Researcher: The target is a HopJ type III effector protein from Pseudomonadota: MTIQDLITQVRSQPQSVEFSQVINAIQQHYQYTATAFTNGDVVNEKGSNEGSCKIFYFAQLNQLTESETLHLFGTFYRKDVLQHPKANDHGNIRNFMNTGWRGIKFESAALAPLKA

The starting minibinder is: SRLEAIEREYKNLAFEAQKRQMAVAKEVEKLYKAGKITLGEKKRLEAEAEAEFMRQVREAFERLPLTPEEREILRARFPEVVQYAKDKASTQ

The two are predicted to dock like this:
Amino acid sequence: MTIQDLITQVRSQPQSVEFSQVINAIQQHYQYTATAFTNGDVVNEKGSNEGSCKIFYFAQLNQLTESETLHLFGTFYRKDVLQHPKANDHGNIRNFMNTGWRGIKFESAALAPLKA
Amino acid sequence: SRLEAIEREYKNLAFEAQKRQMAVAKEVEKLYKAGKITLGEKKRLEAEAEAEFMRQVREAFERLPLTPEEREILRARFPEVVQYAKDKASTQ
Repeated sequence: MTIQDLITQVRSQPQSVEFSQVINAIQQHYQYTATAFTNGDVVNEKGSNEGSCKIFYFAQLNQLTESETLHLFGTFYRKDVLQHPKANDHGNIRNFMNTGWRGIKFESAALAPLKA
Repeated sequence: SRLEAIEREYKNLAFEAQKRQMAVAKEVEKLYKAGKITLGEKKRLEAEAEAEFMRQVREAFERLPLTPEEREILRARFPEVVQYAKDKASTQ
């Protein structure tokens, strides 16, 4: 699927977005380079939480809203996090719900387009 | 349902096994960057950690309280359970 198809899907049918679909699309269209990033108080070392790294950087590049970005995590957001608000898994998803884009900082570029 | 609850527990056991593999990989990376092991040794240790993860996931499956029919259903989903564990570990 193209990046525009993914963006259209998350904007029009956010509940239909699956995590593996998103990661596969990112990997098909970008060259990934591991980087450290912070998400509010959640510190992610280079090479840690690479799914979150890819999704947050992709969503930032494409100027997605906080809600659209959360839906890119698929059922990790919709089930693991939303249905279990007192659990302590997925610290990156849970913190992003609190601090949003203001809390996100990358040490370097995680994604570069492969081709136009 | 009973099968859904068992499948959820199986996925959780697989995720716990994946966390153990990642802890080993992190230690191996630390040793390599400190110059204490070679690249070849790093790759061998990473492969051993992956093999141990797979052994743990298979062992967890065999211990599930499944009927023969349920066992056939979940056995077919083994690749999905492995992928779920790895995916979940990447979004912590």

Where do they meet?

Modeller: The target's site includes helical residues Phe19, Glu50, Gly51, Ser52, Phe73, Phe76, Asp80, Gly91, Asn92 and Ile93, and loop residues Asn49, His84, Asp89 and His90. The binder mainly uses its third helix and the short tail beyond it. All structures and outcomes here are computed, so rankings reflect predicted interface scores, not measured affinities.

Researcher: The starting binder is our baseline. What if we mutate its lysine 88 to tyrosine and threonine 91 to asparagine?

Modeller: That ranks far worse, with no reliable placement. Binder Lys88 normally forms salt bridges with target Asp80 and Asp89, while Thr91 rests against the target's Phe19, Phe73 and Phe76. Lost charge or added polarity among those rings could be responsible.

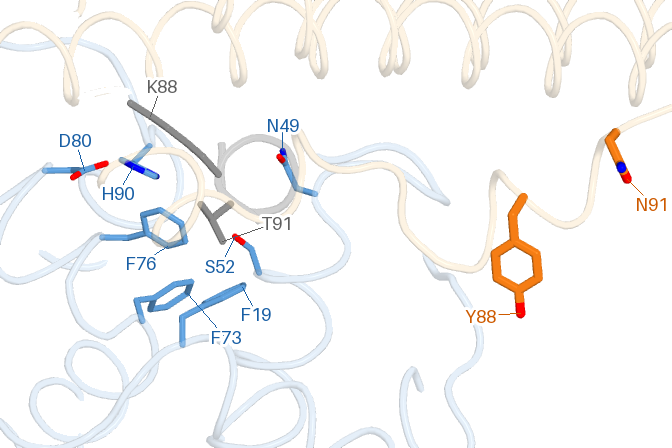
Lysine 88 to tyrosine and threonine 91 to asparagine, overlaid near target Phe76 and Asp80, with old side chains gray, new ones orange and target residues blue. Here and below, any dashes link polar atoms that lie close in one sampled model; some don't hold up in repeat predictions, and the text doesn't count them.

Researcher: And lysine 88 to arginine with glutamine 92 to methionine?

Modeller: Far worse again, and the pose is uncertain. Arginine keeps the charge in a different shape. Methionine cannot reproduce the hydrogen bond from binder Gln92's side chain to target His90's backbone. Either change may matter.

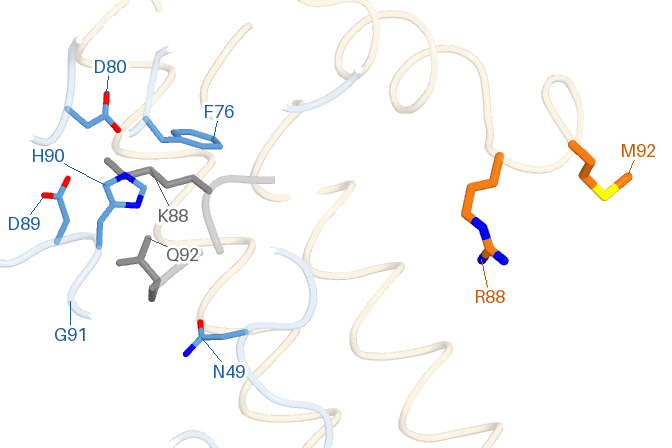
Lysine 88 to arginine and glutamine 92 to methionine, overlaid near target Asp80, Asp89 and His90.

Researcher: How about aspartate 87 to isoleucine and glutamine 92 to histidine?

Modeller: The pair is far inferior by the score, with no dependable arrangement. Binder Asp87 lies against target Phe19 and Phe76, and Gln92 hydrogen-bonds to target Asn49, His90, Gly91 and Asn92. A branched side chain or a ring may fit these places poorly.

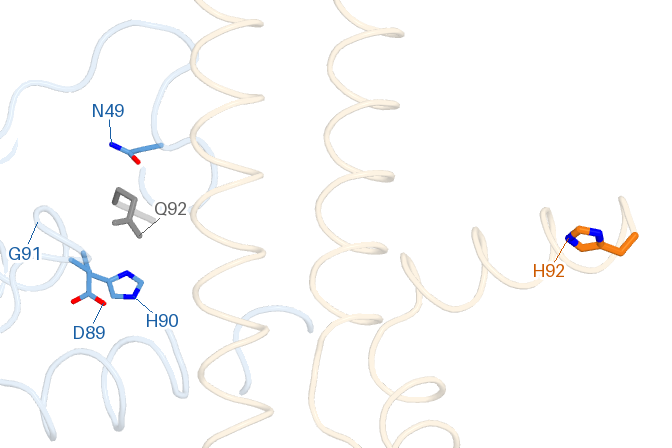
Glutamine 92 to histidine, overlaid near target Asn49 and His90.

Researcher: Lysine 26 to alanine, with glutamine 92 to methionine?

Modeller: This ranks far worse and cannot be placed confidently. Alanine removes the salt bridge from the binder's first helix to target Glu45. Methionine again removes the tail's amide, which is suspicious, but it never appears alone.

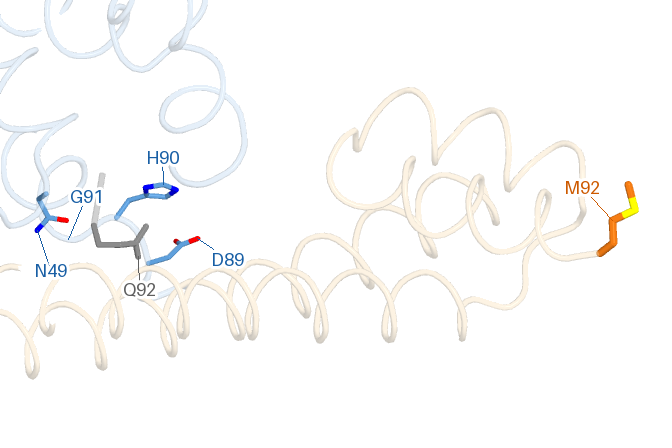
Glutamine 92 to methionine, overlaid near target His90 and Gly91.

Researcher: What about lysine 88 to glutamate and serine 90 to glycine?

Modeller: They rank far worse, leaving the pose unresolved. Glutamate would face the target's two aspartates with a like charge. Glycine may loosen the helix end, where binder Ser90 makes backbone hydrogen bonds to target Gly51 and Ser52.

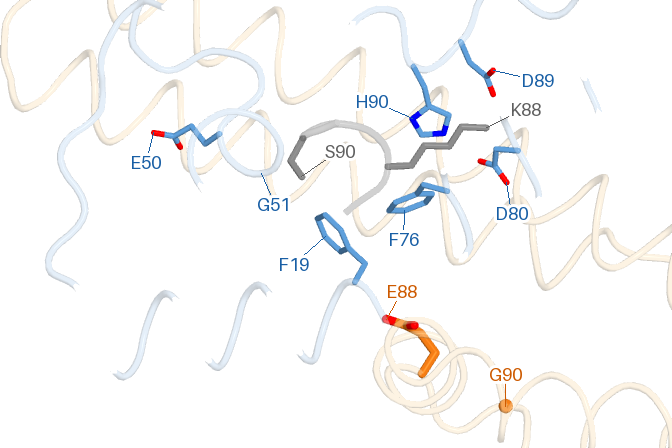
Lysine 88 to glutamate and serine 90 to glycine, overlaid near target Gly51, Asp80 and Asp89.

Researcher: Suppose we change lysine 26 to proline and serine 90 to proline.

Modeller: By the score, that is far inferior, and no trustworthy complex emerges. Proline lacks a backbone amide hydrogen and tends to break helices. It removes the charge facing target Glu45 and may distort the backbone meeting target Gly51 and Ser52.

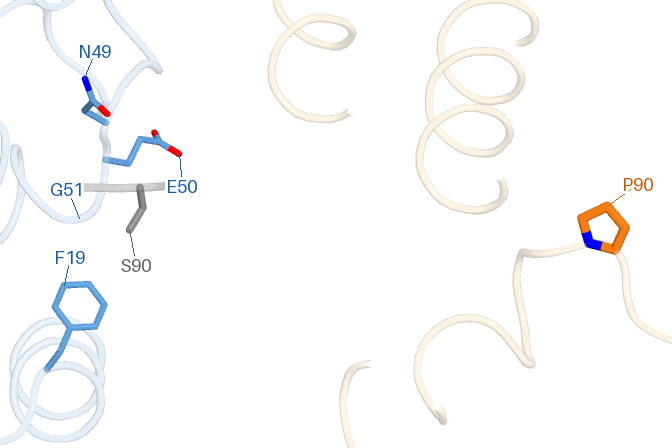
Serine 90 to proline, overlaid near target Glu50 and Gly51.

Researcher: And tyrosine 84 to leucine with threonine 91 to aspartate?

Modeller: This round ranks far worse, without a settled pose. The binder loses an aromatic ring that touches target Phe76 and puts a charge where threonine meets the phenylalanines. Burying that charge is probably costly.

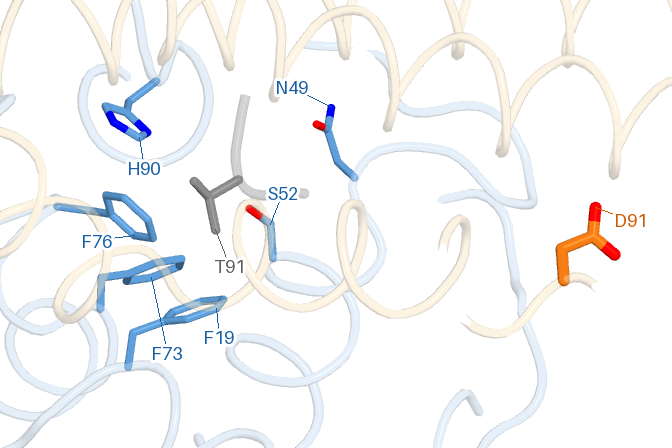
Threonine 91 to aspartate, overlaid near target Phe19, Phe73 and Phe76.

Researcher: What do tyrosine 84 to tryptophan and lysine 88 to arginine give?

Modeller: A design that ranks worse. Both new residues still touch target Phe76, and arginine keeps the salt bridge to target Asp89. However, it loses the bridge to target Asp80 and the packing against Asp89 and His90. Lysine seems the closer fit, though tryptophan may contribute to the drop.

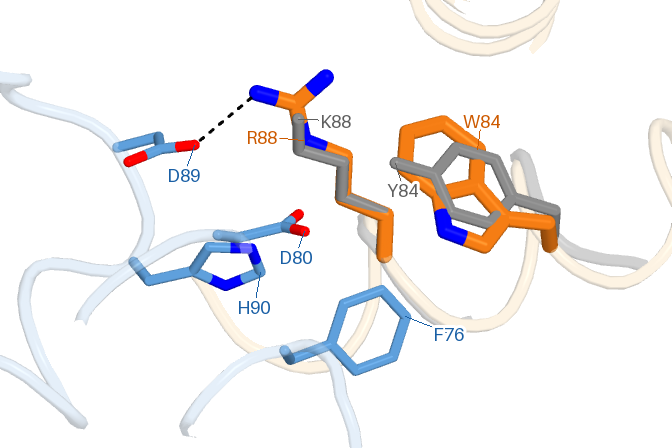
Tyrosine 84 to tryptophan and lysine 88 to arginine, beside target Phe76, Asp80 and Asp89.

Researcher: Lysine 26 to arginine and alanine 89 to arginine?

Modeller: Far inferior by the score, with the placement in doubt. Arginine could in principle still pair with target Glu45, and binder Ala89 only grazes target Asn49, so the old contacts do not explain this.

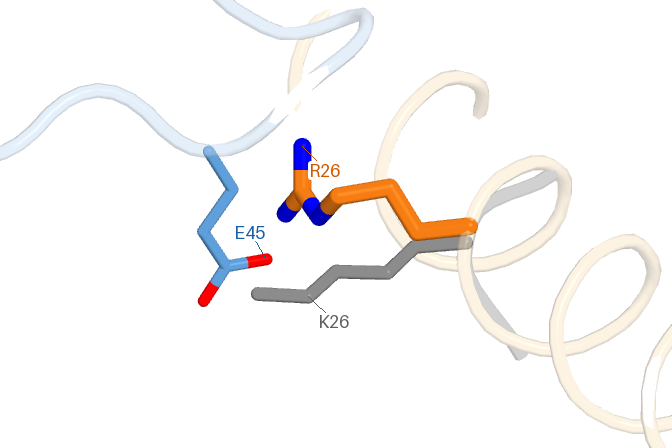
Lysine 26 to arginine, overlaid near target Glu45.

Researcher: How do serine 90 to lysine and threonine 91 to aspartate fare?

Modeller: They rank far worse and yield no credible pose. Aspartate again brings charge toward the target's phenylalanines, while lysine may crowd the close backbone approach to target Gly51 and Ser52.

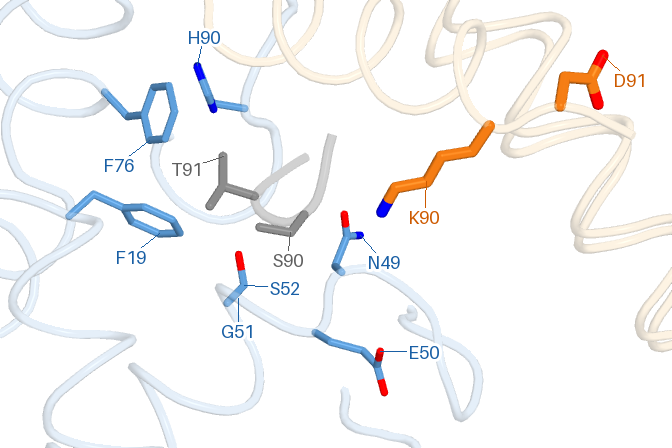
Serine 90 to lysine and threonine 91 to aspartate, overlaid near target Phe19, Gly51 and Ser52.

Researcher: And serine 90 to alanine with threonine 91 to alanine?

Modeller: That ranks about level, so the baseline stays. Binder Ala90 keeps the backbone bonds, suggesting serine's hydroxyl is dispensable. Binder Ala91 still touches target Phe19 and Phe76, losing Phe73 and the side-chain bond to His90 but gaining a backbone bond to Ser52. Binder Gln92 loses its bond to target Asn49, while it and Lys88 gain contacts with target His90. These shifts may cancel out.

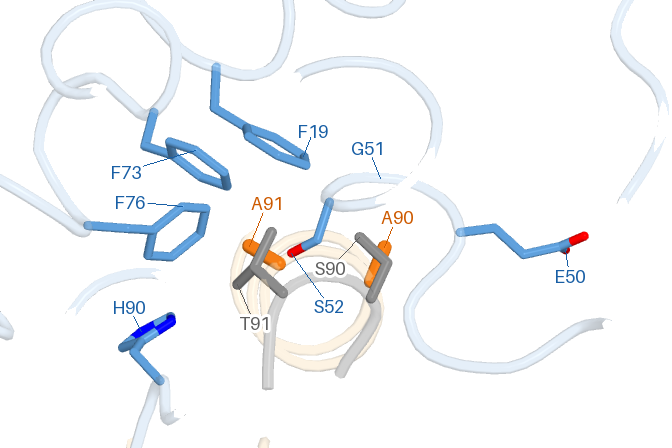
Serine 90 to alanine and threonine 91 to alanine, beside target Phe19, Ser52 and Phe76.

Researcher: What about lysine 26 to arginine and aspartate 87 to proline?

Modeller: The result ranks far worse, and its position is unreliable. Proline may kink the binder's third helix where aspartate meets target Phe19 and Phe76, although arginine cannot be cleared.

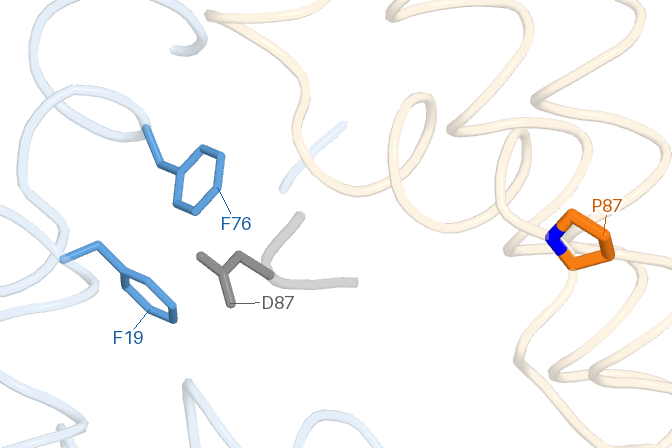
Aspartate 87 to proline, overlaid near target Phe19 and Phe76.

Researcher: Proline 79 to aspartate and threonine 91 to isoleucine?

Modeller: This ranks better, and both mutations enter the baseline. Isoleucine gives up threonine's side-chain hydrogen bond but keeps the phenylalanine contacts and adds packing against target Gly51, Ser52 and His90. Binder Ser90 gains a backbone bond to target Glu50. A larger hydrophobic group plausibly fills the pocket more fully. Position 79 makes no lasting contact either way, but removing proline could help its helix.

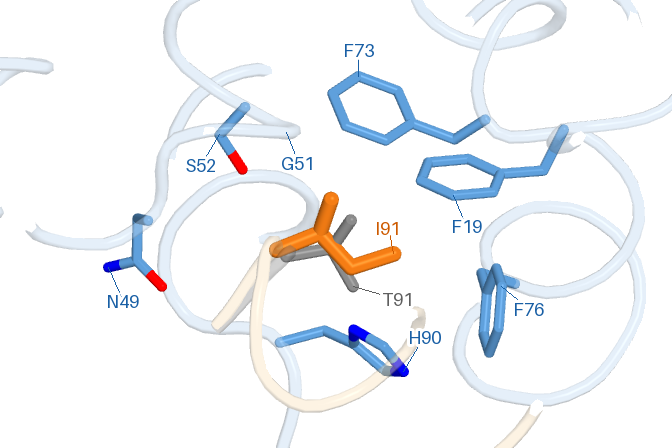
Threonine 91 to isoleucine, beside target Phe19, Phe73, Phe76 and His90.

Researcher: How about arginine 8 to tyrosine and alanine 89 to tyrosine?

Modeller: The pair is superior by the score and joins the baseline. In the binder's first helix, Tyr8 rests against target His84, whereas arginine has no steady partner. Binder Tyr89, like alanine, merely brushes target Asn49, and binder Gln92 loses a hydrogen bond to target His90, though its link to that backbone remains. The new ring contact may help, but neither mutation is isolated.

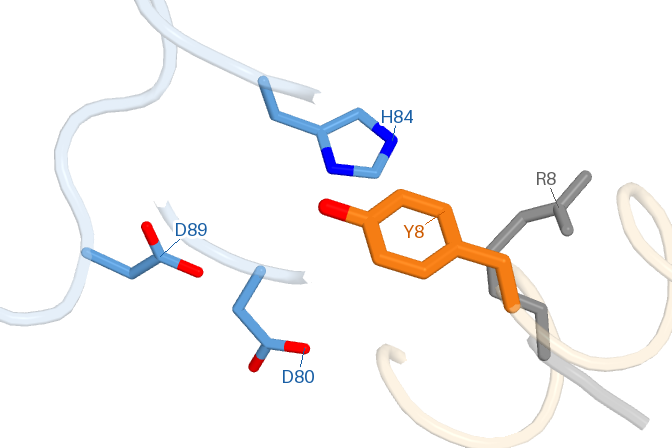
Arginine 8 to tyrosine, beside target Asp80, His84 and Asp89.

Researcher: And tyrosine 84 to leucine with serine 90 to lysine?

Modeller: That ranks far worse, and the binder shifts. In this baseline, binder Tyr84 packs against target Phe76 and Asp80 and hydrogen-bonds to the latter; leucine hardly reaches Phe76. Binder Lys90 loses the backbone bonds to target Glu50, Gly51 and Ser52, and binder Lys88 loses its bridge to Asp80. Either the missing ring or lysine's bulk could drive the movement.

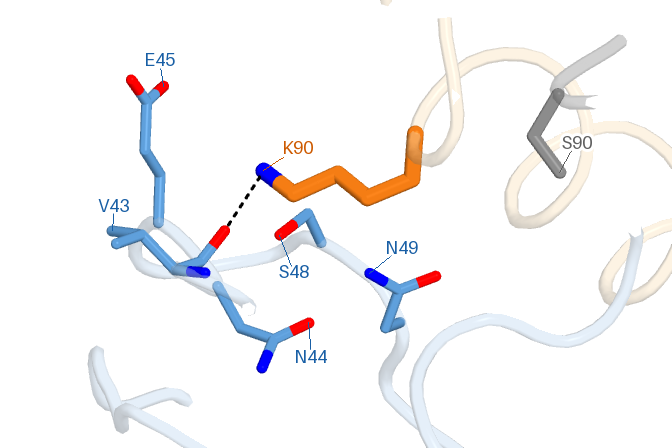
Serine 90 to lysine near target Glu45, Ser48 and Asn49, with the old binder overlaid on the new pose.

Researcher: What about isoleucine 91 to glutamine and glutamine 92 to arginine?

Modeller: They are inferior by the score, so the baseline holds. Binder Gln91 still meets the phenylalanines and hydrogen-bonds to target His90, but no longer packs against it or Gly51. Binder Arg92 gains contacts with target Asn49 but loses the bond to His90's backbone. Those losses, or polarity in a greasy pocket, may outweigh the gains.

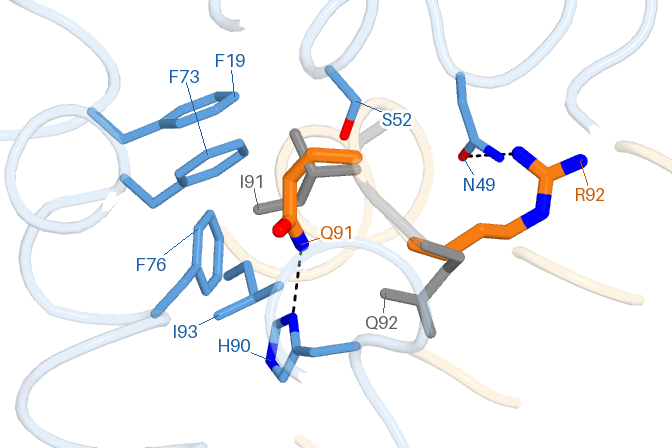
Isoleucine 91 to glutamine and glutamine 92 to arginine, beside target Phe19, Asn49 and His90.

Researcher: Which design ranks best overall?

Modeller: The one combining arginine 8 to tyrosine, proline 79 to aspartate, alanine 89 to tyrosine and threonine 91 to isoleucine. It ranks better than the start and has a confidently predicted interface: SRLEAIEYEYKNLAFEAQKRQMAVAKEVEKLYKAGKITLGEKKRLEAEAEAEFMRQVREAFERLPLTPEEREILRARFDEVVQYAKDKYSIQ

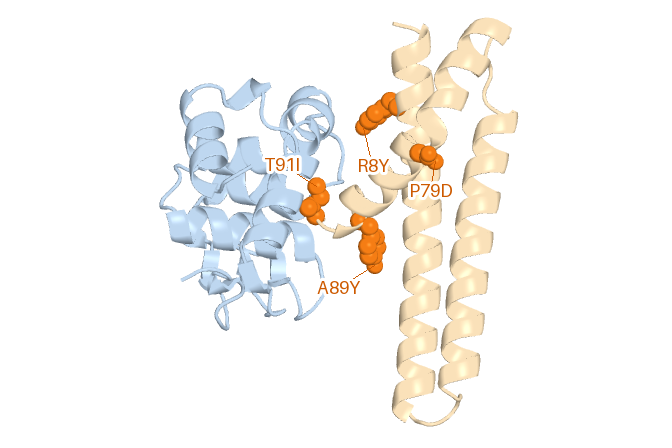
The whole final complex, with the target pale blue, the binder pale orange and side chains that differ from the start as orange spheres.

Researcher: So what does this target want from a binder?

Modeller: The predictions favor a helix end and tail that seat a hydrophobic residue, binder Ile91, against target Phe19, Phe73 and Phe76. Beside it, they favor a small residue at binder position 90, allowing backbone bonds around target Gly51, and glutamine at 92 to reach target His90's backbone.

Along the helix, they favor binder Lys88 between target Asp80 and Asp89, with binder Tyr84 and Asp87 against target Phe76. Binder Tyr8 may add support at target His84.

They disfavor charge or an amide at binder position 91, bulk at 90, replacing Lys88 or Gln92, and new prolines in the helices. Since every round pairs two mutations, each single-position preference remains an inference.